# Nanobody designs against a TfoX family protein

The target is a TfoX family protein from Hyphomicrobiales.

Target sequence: MFGGAGVYCDGLMFGLVAGEVLYFRVDAGNGAAFAAEGLEPFTYQARGRDVVLPYRRVPERLFDDPDEMTAWAREALAAARRAAARRRPRHGRSRP

Starting nanobody, numbered sequentially along the chain: EVQLVESGGGLVQAGGSLRLSCVASGITFSNAVMAWYRQPPGNERDWVATIQLKGTRYADSVKGRFTVSRDNAKNTLYLQMNSLEPEDTATYYCWDLNHIIWGQGTLVTVSS

Co-folded model of the target and the binder:
Amino acid sequence: MFGGAGVYCDGLMFGLVAGEVLYFRVDAGNGAAFAAEGLEPFTYQARGRDVVLPYRRVPERLFDDPDEMTAWAREALAAARRAAARRRPRHGRSRP
Amino acid sequence: EVQLVESGGGLVQAGGSLRLSCVASGITFSNAVMAWYRQPPGNERDWVATIQLKGTRYADSVKGRFTVSRDNAKNTLYLQMNSLEPEDTATYYCWDLNHIIWGQGTLVTVSS
């Protein structure tokens, strides 16, 4: 059970806010930037176990740097889109 | 389609006040993070203020003079600008992190 709110674009969750902390979705495509800054993953407890979601804390400095924040948000959305593409069957050519 | 439309810009004398609005259409505000930026003539776009679920943040140059707020029932983000200075002259843009979109901007000109 997590007590936060999702950050969505076109129905696709690419971030979340829990407490006062903003997290962005990560995958191999953007995770290095988060690891380089030592940013923690989002975790919550369910049934006495830690559940780790593919989201990492956004650096506080980005709130003071809107252009960089936008770039990181775009990468998080790209990660979310990659995840969604892996779930969809490969018949998009017949129907957009 | 999601759109952000800024309004409220105009010509104002130094020391004056102005209130900008950013109305979102095509969505209901359930936003975690929204912001105002500005682009002074001939310069890069600068961050002004951010509002999130809990809390607001301001650039040092506007702290104490500008206030960001929102009315989720009206899908509107506001920027109250007080004690305006000529250096505040810029096109002001609304930004919505949730949709990674920008408005088209509203021009604010502060004259001496």

Every structure and binding effect described here comes from computation, and none has been measured.

## Design 1: R57K

Q: What happens when arginine 57, in the binder's CDR2, becomes lysine?

A: Predicted binding is about the same as for the starting nanobody, which remains the reference. The replacement keeps the positive charge while exchanging a broad guanidinium group for a compact amine. Neither version settles into a reliable position on the target, so the tie says little about which side chain suits this site.

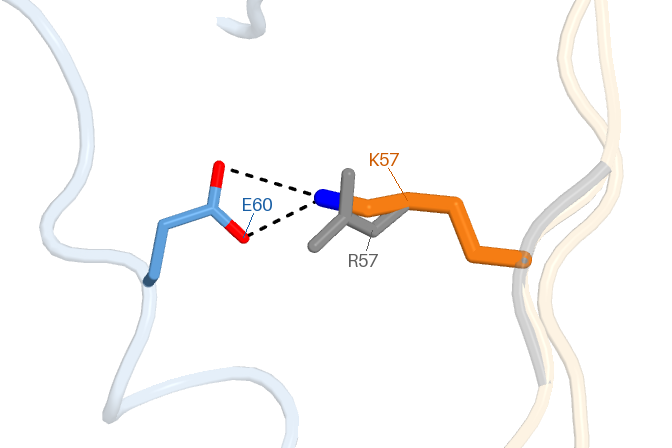
R57K near target E60, with the old binder laid onto the new pose, the old side chain in gray, the new one in orange and target residues in blue. Throughout, dashed lines are the polar contacts of just the one model drawn; only those that persist from model to model count as bonds in the text.

## Design 2: L53R+N98K+I100Y

Q: How does the binder fare with new positive charges at 53 in CDR2 and 98 in CDR3, together with a tyrosine at 100?

A: The combination is predicted to impair binding, and the reference stays. Two aliphatic side chains and a small amide give way to larger groups that are charged or partly polar. The placement on the target is uncertain both before and after, so contacts cannot explain the decline, and no single replacement can be blamed.

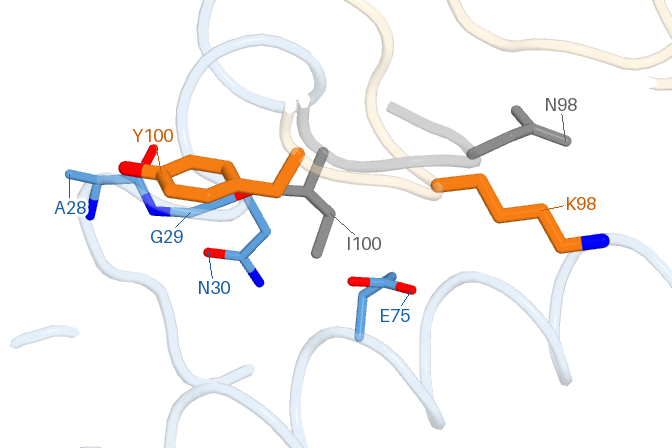
I100Y and N98K with target A28, G29, N30 and E75, the old binder laid onto the new pose.

## Design 3: T50I+L53I+R57F

Q: What comes of putting isoleucine at 50 and 53 and phenylalanine at 57, all in the binder's CDR2?

A: Predicted affinity is lower, so these replacements are dropped. They remove a hydroxyl and a positive charge and leave the loop more hydrophobic. Nonpolar groups generally pay off only where they meet a surface of matching shape, but with no dependable model of either complex, the cause here remains unknown.

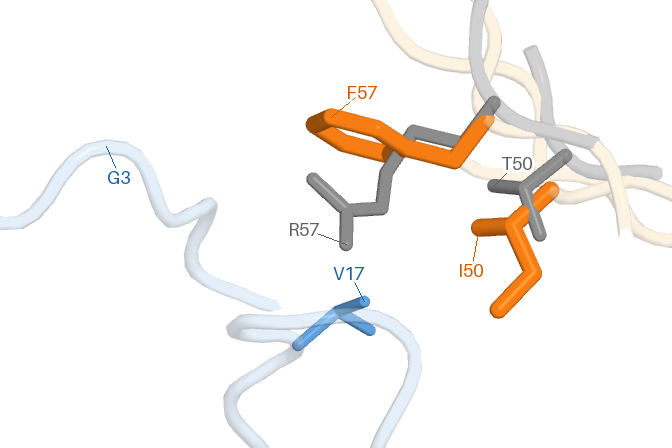
R57F and T50I with target G3 and V17, the old binder laid onto the new pose.

## Design 4: K54R

Q: Does it matter whether the binder has lysine or arginine at 54 in CDR2?

A: The calculation rates the two about equally, and the reference keeps its lysine. Arginine carries the same charge and offers more hydrogen-bond donors, yet the binder still finds no well-defined way to sit on the target.

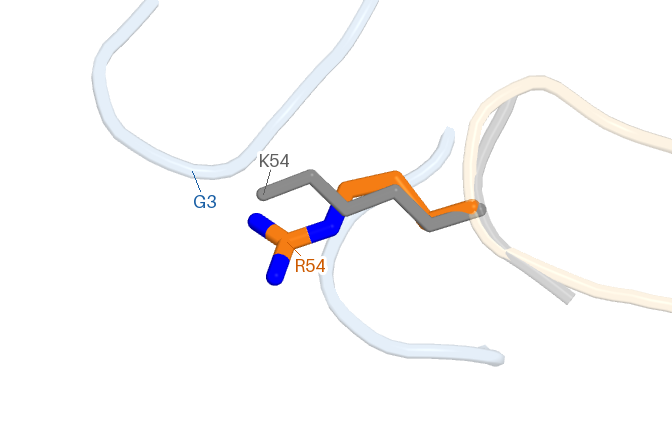
K54R near target G3, the old binder laid onto the new pose.

## Design 5: L97P

Q: What is the effect of proline in place of leucine 97 in the binder's CDR3?

A: This design is inferior by the score and is set aside. Proline restricts the backbone, lacks an amide hydrogen and has less nonpolar reach than leucine. Any of these could matter, though both complexes are too uncertain to show a lost contact.

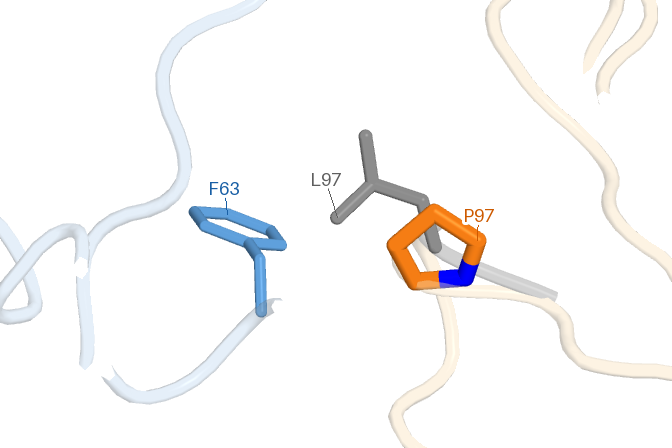
L97P near target F63, the old binder laid onto the new pose.

## Design 6: Q52M

Q: What follows when glutamine 52 in the binder's CDR2 becomes methionine?

A: Predicted binding is far stronger, and this design becomes the reference. With glutamine the binder had no trustworthy placement. Now the complex is well defined, and binder M52 rests against target V17, on a strand, and target E20, in the adjoining loop.

Methionine is similar to glutamine in length and flexibility but has a thioether in place of the polar amide. It can plausibly cover a valine and the carbon stem of a glutamate without burying hydrogen-bonding groups that lack partners.

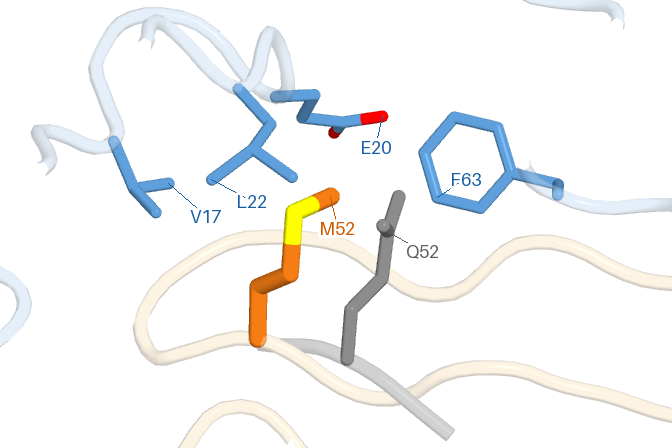
Q52M with target V17, E20, L22 and F63.

## Design 7: N98V

Q: With M52 in place, how does valine compare with asparagine at 98 in the binder's CDR3?

A: Predicted affinity is essentially unchanged, so N98 stays. The asparagine forms a hydrogen bond to the backbone of target Y8. Valine cannot make that bond and instead lies against target C9 and F14. Elsewhere, binder K54 gains a hydrogen bond to the backbone of target G3, while binder L97 loses touch with target L22.

These gains and losses appear to cancel. The site seems to accept a compact side chain that either bonds to the strand or fits against its nonpolar groups.

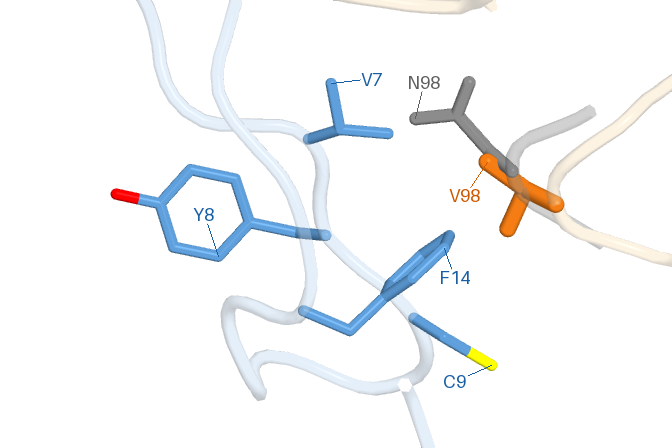
N98V with target V7, Y8, C9 and F14.

## Design 8: R57D

Q: What does reversing the charge at binder position 57 do?

A: The replacement is disfavored by the calculation, and the reference stands. Binder R57 makes a salt bridge with target E60, hydrogen-bonds to the backbone of target E20 and leans on target F63, although it also lies close to the like charge of the target's own R57. Aspartate holds no lasting contact with the target, and binder M52 loses its contact with target E20.

A likely explanation is that a short, negative side chain both gives up the arginine's interactions and brings an unwelcome charge toward two target glutamates.

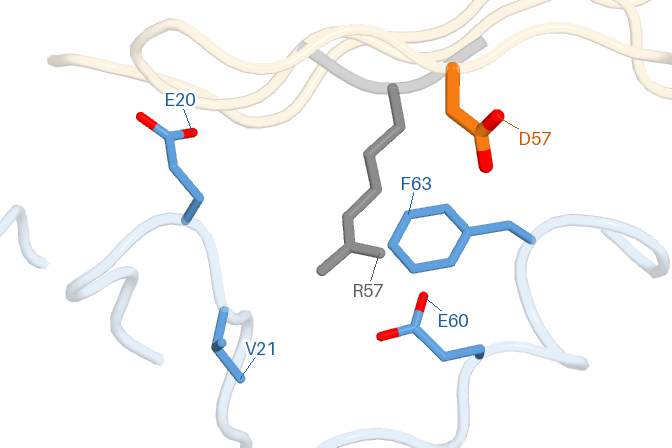
R57D with target E20, V21, E60 and F63.

## Design 9: V33I+L53R+H99I

Q: What results from changing all three binder loops at once, with isoleucine at 33 in CDR1, arginine at 53 in CDR2 and isoleucine at 99 in CDR3?

A: Predicted binding is much weaker, and none of the three is kept. In the reference, binder V33 grazes target V7 and V17, binder L53 sits against target A5, and binder H99 just brushes target C9. After the replacements, the complex no longer has a reliable arrangement.

Arginine puts a charge where leucine met a small nonpolar residue, and the extra carbon at 33 might crowd the target's valines. Both are only possibilities, since the replacements were made together.

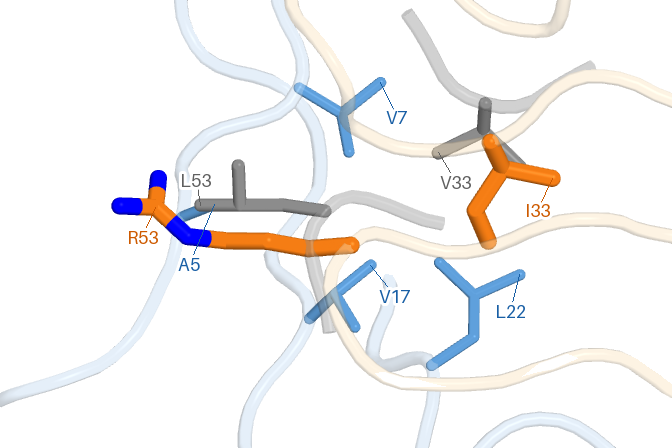
V33I and L53R with target A5, V7, V17 and L22.

## Design 10: R57H

Q: How does histidine perform at binder position 57?

A: There is no clear change in predicted binding, and the reference is retained. Histidine keeps none of the arginine's contacts with target E20, E60 and F63, and it also avoids the close approach to target R57. Meanwhile binder L53 reaches target V17, and the backbone of binder G55 hydrogen-bonds to target E20.

The new contacts along CDR2 may make up for those lost, so the salt bridge is dispensable in this setting. Histidine is mostly neutral, which could be why it is tolerated where aspartate is not.

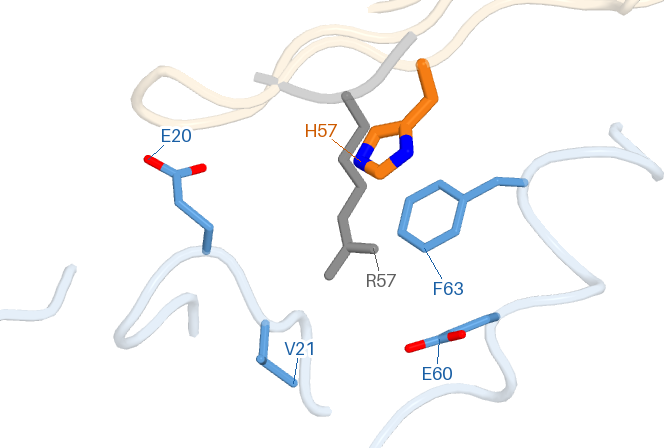
R57H with target E20, V21, E60 and F63.

## Design 11: N98Y

Q: What happens with tyrosine at 98 in the binder's CDR3?

A: Predicted affinity is far lower, so N98 is kept. The asparagine's hydrogen bond to the backbone of target Y8 goes, and the whole binder loses its well-defined placement. Valine gave up the same bond at no net cost, which points to size as the more likely problem. An aromatic ring may not fit beside the target strand that carries Y8 and C9.

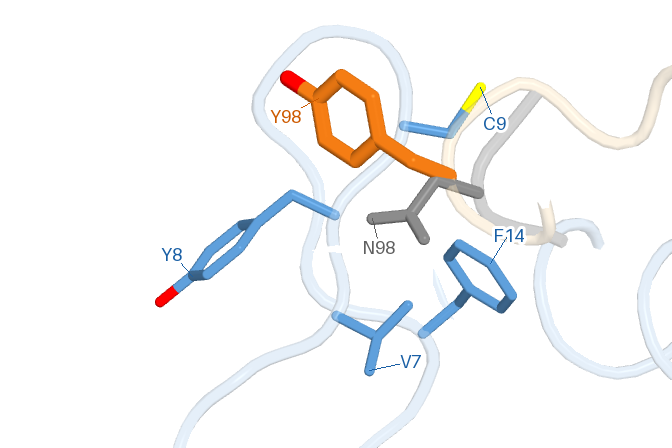
N98Y with target V7, Y8, C9 and F14.

## Design 12: V33T

Q: How does threonine compare with valine at 33 in the binder's CDR1?

A: Threonine is predicted to impair binding, and the reference keeps valine. Both side chains make only light contact with target V7 and V17, so the contacts alone do not explain the difference. Threonine has nearly the shape of valine, with a hydroxyl replacing one methyl. That hydroxyl may lose access to water beside two nonpolar residues and gain no partner in return.

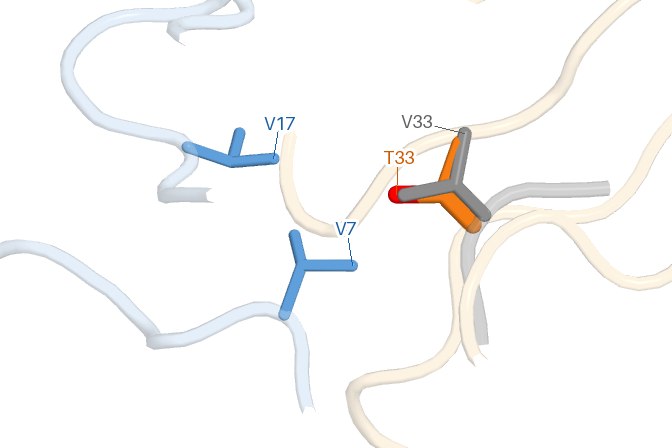
V33T with target V7 and V17.

## Design 13: L53F

Q: What is the effect of phenylalanine in place of leucine 53 in the binder's CDR2?

A: This replacement is favored by the calculation and joins Q52M in a new reference. Leucine met only target A5, whereas phenylalanine spreads over target G4, A5 and V17.

Glycine and alanine leave the target's backbone relatively exposed, offering a shallow surface that a flat ring can cover. The ring also shares target V17 with binder M52, and the gain probably comes from this broader nonpolar patch.

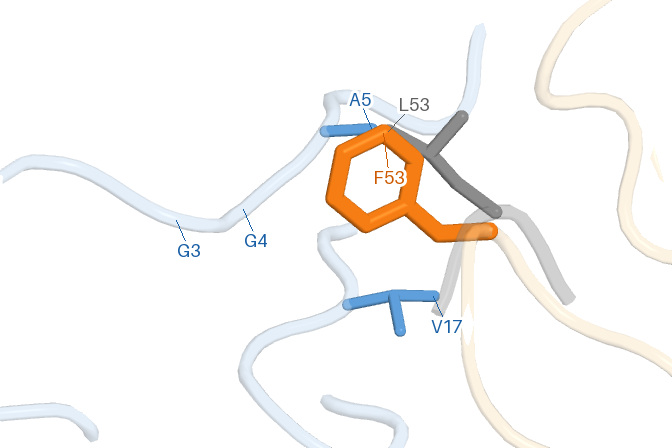
L53F with target G3, G4, A5 and V17.

## Design 14: R57K+H99R+I100M

Q: What happens when lysine at 57 in the binder's CDR2 is combined with arginine at 99 and methionine at 100 in CDR3?

A: The design is superior by the score, and all three replacements are carried into the reference. Binder K57 preserves the salt bridge with target E60 and the contact with target F63. It gives up the hydrogen bond to the backbone of target E20, but also the close approach to target R57. Binder R99 has no persistent partner, where histidine lightly touched target C9. Binder M100 keeps the isoleucine's contacts with target T70 and R74 and adds A73, all on one face of a helix.

Less charge repulsion at 57 and a better reach along the helix at 100 are both plausible contributions, but neither can be credited separately. R57K alone made no difference in design 1, though that binder had no settled position on the target.

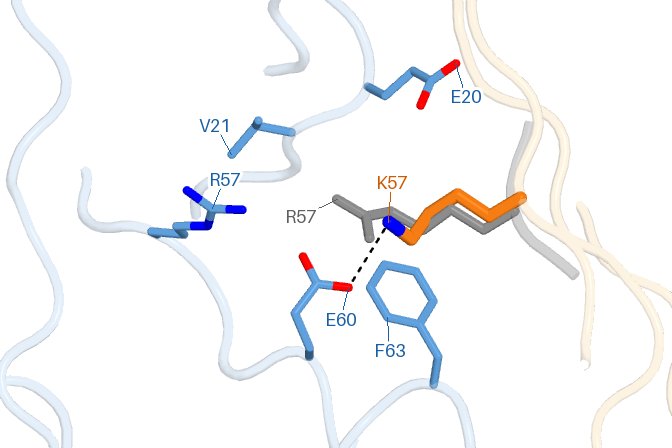
Binder R57K with target E20, V21, R57, E60 and F63.

## Design 15: A32D

Q: What does an aspartate at 32 in the binder's CDR1 do?

A: Predicted binding stays about level, and the replacement is not adopted. Neither alanine nor aspartate keeps a contact with the target, which probably explains why the charge is tolerated. Elsewhere, binder R99 gains a salt bridge with target D10, but the extra ion pair brings no clear overall benefit.

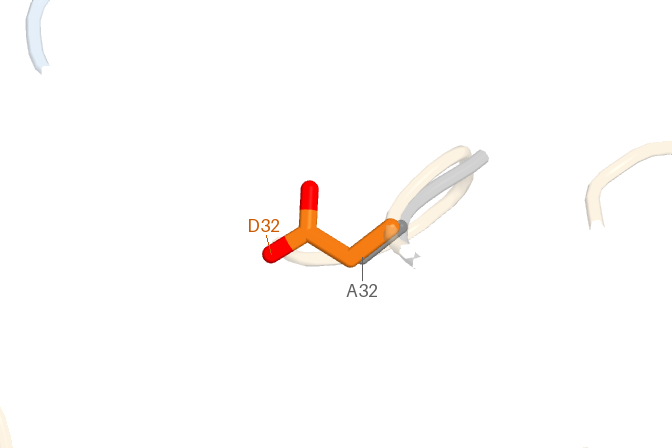
A32D, with no target residue close enough to be drawn.

## Design 16: F29I

Q: How does the binder respond when phenylalanine 29 in CDR1 becomes isoleucine?

A: Predicted affinity is much the same, and the reference keeps F29. Neither side chain engages the target consistently. Binder N31 loses its contact with target A5, and binder W47 its contact with target D64. The smaller residue may shift the binder a little, at no evident net cost.

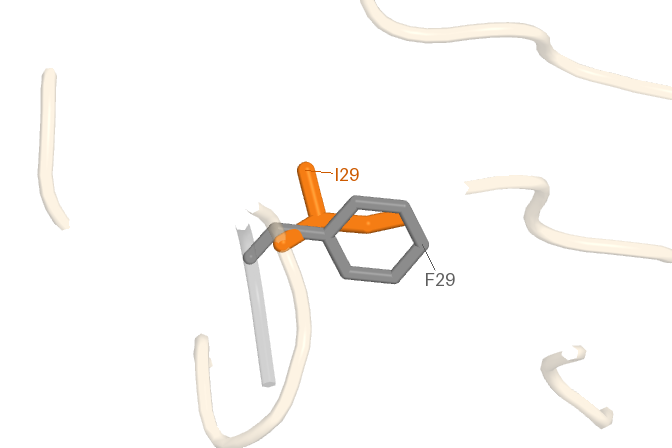
F29I, with no target residue near enough to be shown.

## The resulting nanobody: Q52M+L53F+R57K+H99R+I100M

The best design overall is design 14. Its predicted binding is far stronger than that of the starting nanobody, and its interface is modelled with confidence.

Final sequence: EVQLVESGGGLVQAGGSLRLSCVASGITFSNAVMAWYRQPPGNERDWVATIMFKGTKYADSVKGRFTVSRDNAKNTLYLQMNSLEPEDTATYYCWDLNRMIWGQGTLVTVSS

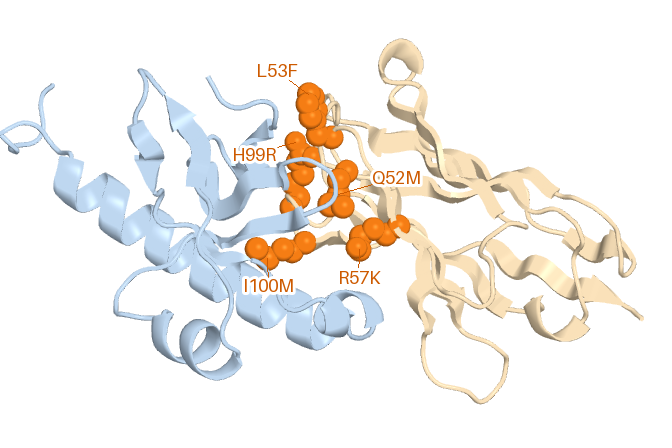
The whole final complex, with the target in pale blue, the binder in pale orange and the side chains that differ from the start as orange spheres.

## What this target wants from a binder

The predictions favor nonpolar coverage of the target around G4, A5 and V17. The clearest support is for a flexible methionine at binder position 52, against target V17 and E20, and a flat phenylalanine at 53. Beside them, valine at 33 does better than its polar look-alike, threonine.

In CDR3, the models favor a compact residue at 98, either asparagine bonding to the backbone of target Y8 or valine against C9 and F14. Binder L97 covers target L22 and F24, and M100 lies along target T70, A73 and R74. At 57 in CDR2, lysine or arginine pairs with target E60 and rests on F63, although histidine is tolerated. K57 and M100 are favored only as part of a set with R99.

The target's helical region also meets a group of unchanged, mostly aromatic binder residues. Binder Y37 hydrogen-bonds to the backbone of target F63 and touches P66, W47 covers target F63 and D64, T50 meets target F63, W95 meets target M69, and W102 meets target P66. None of these was varied alone, so their importance is inferred from the model.

The calculations argue against aspartate at binder position 57, a bulky tyrosine at 98, threonine at 33, a return to glutamine at 52 and, on weaker structural evidence, proline at 97. Arginine at 53 appears only in disfavored combinations, which makes it suspect without isolating its effect. The replacements tried at 29 and 32, which lack steady target contacts, leave predicted binding about where it was.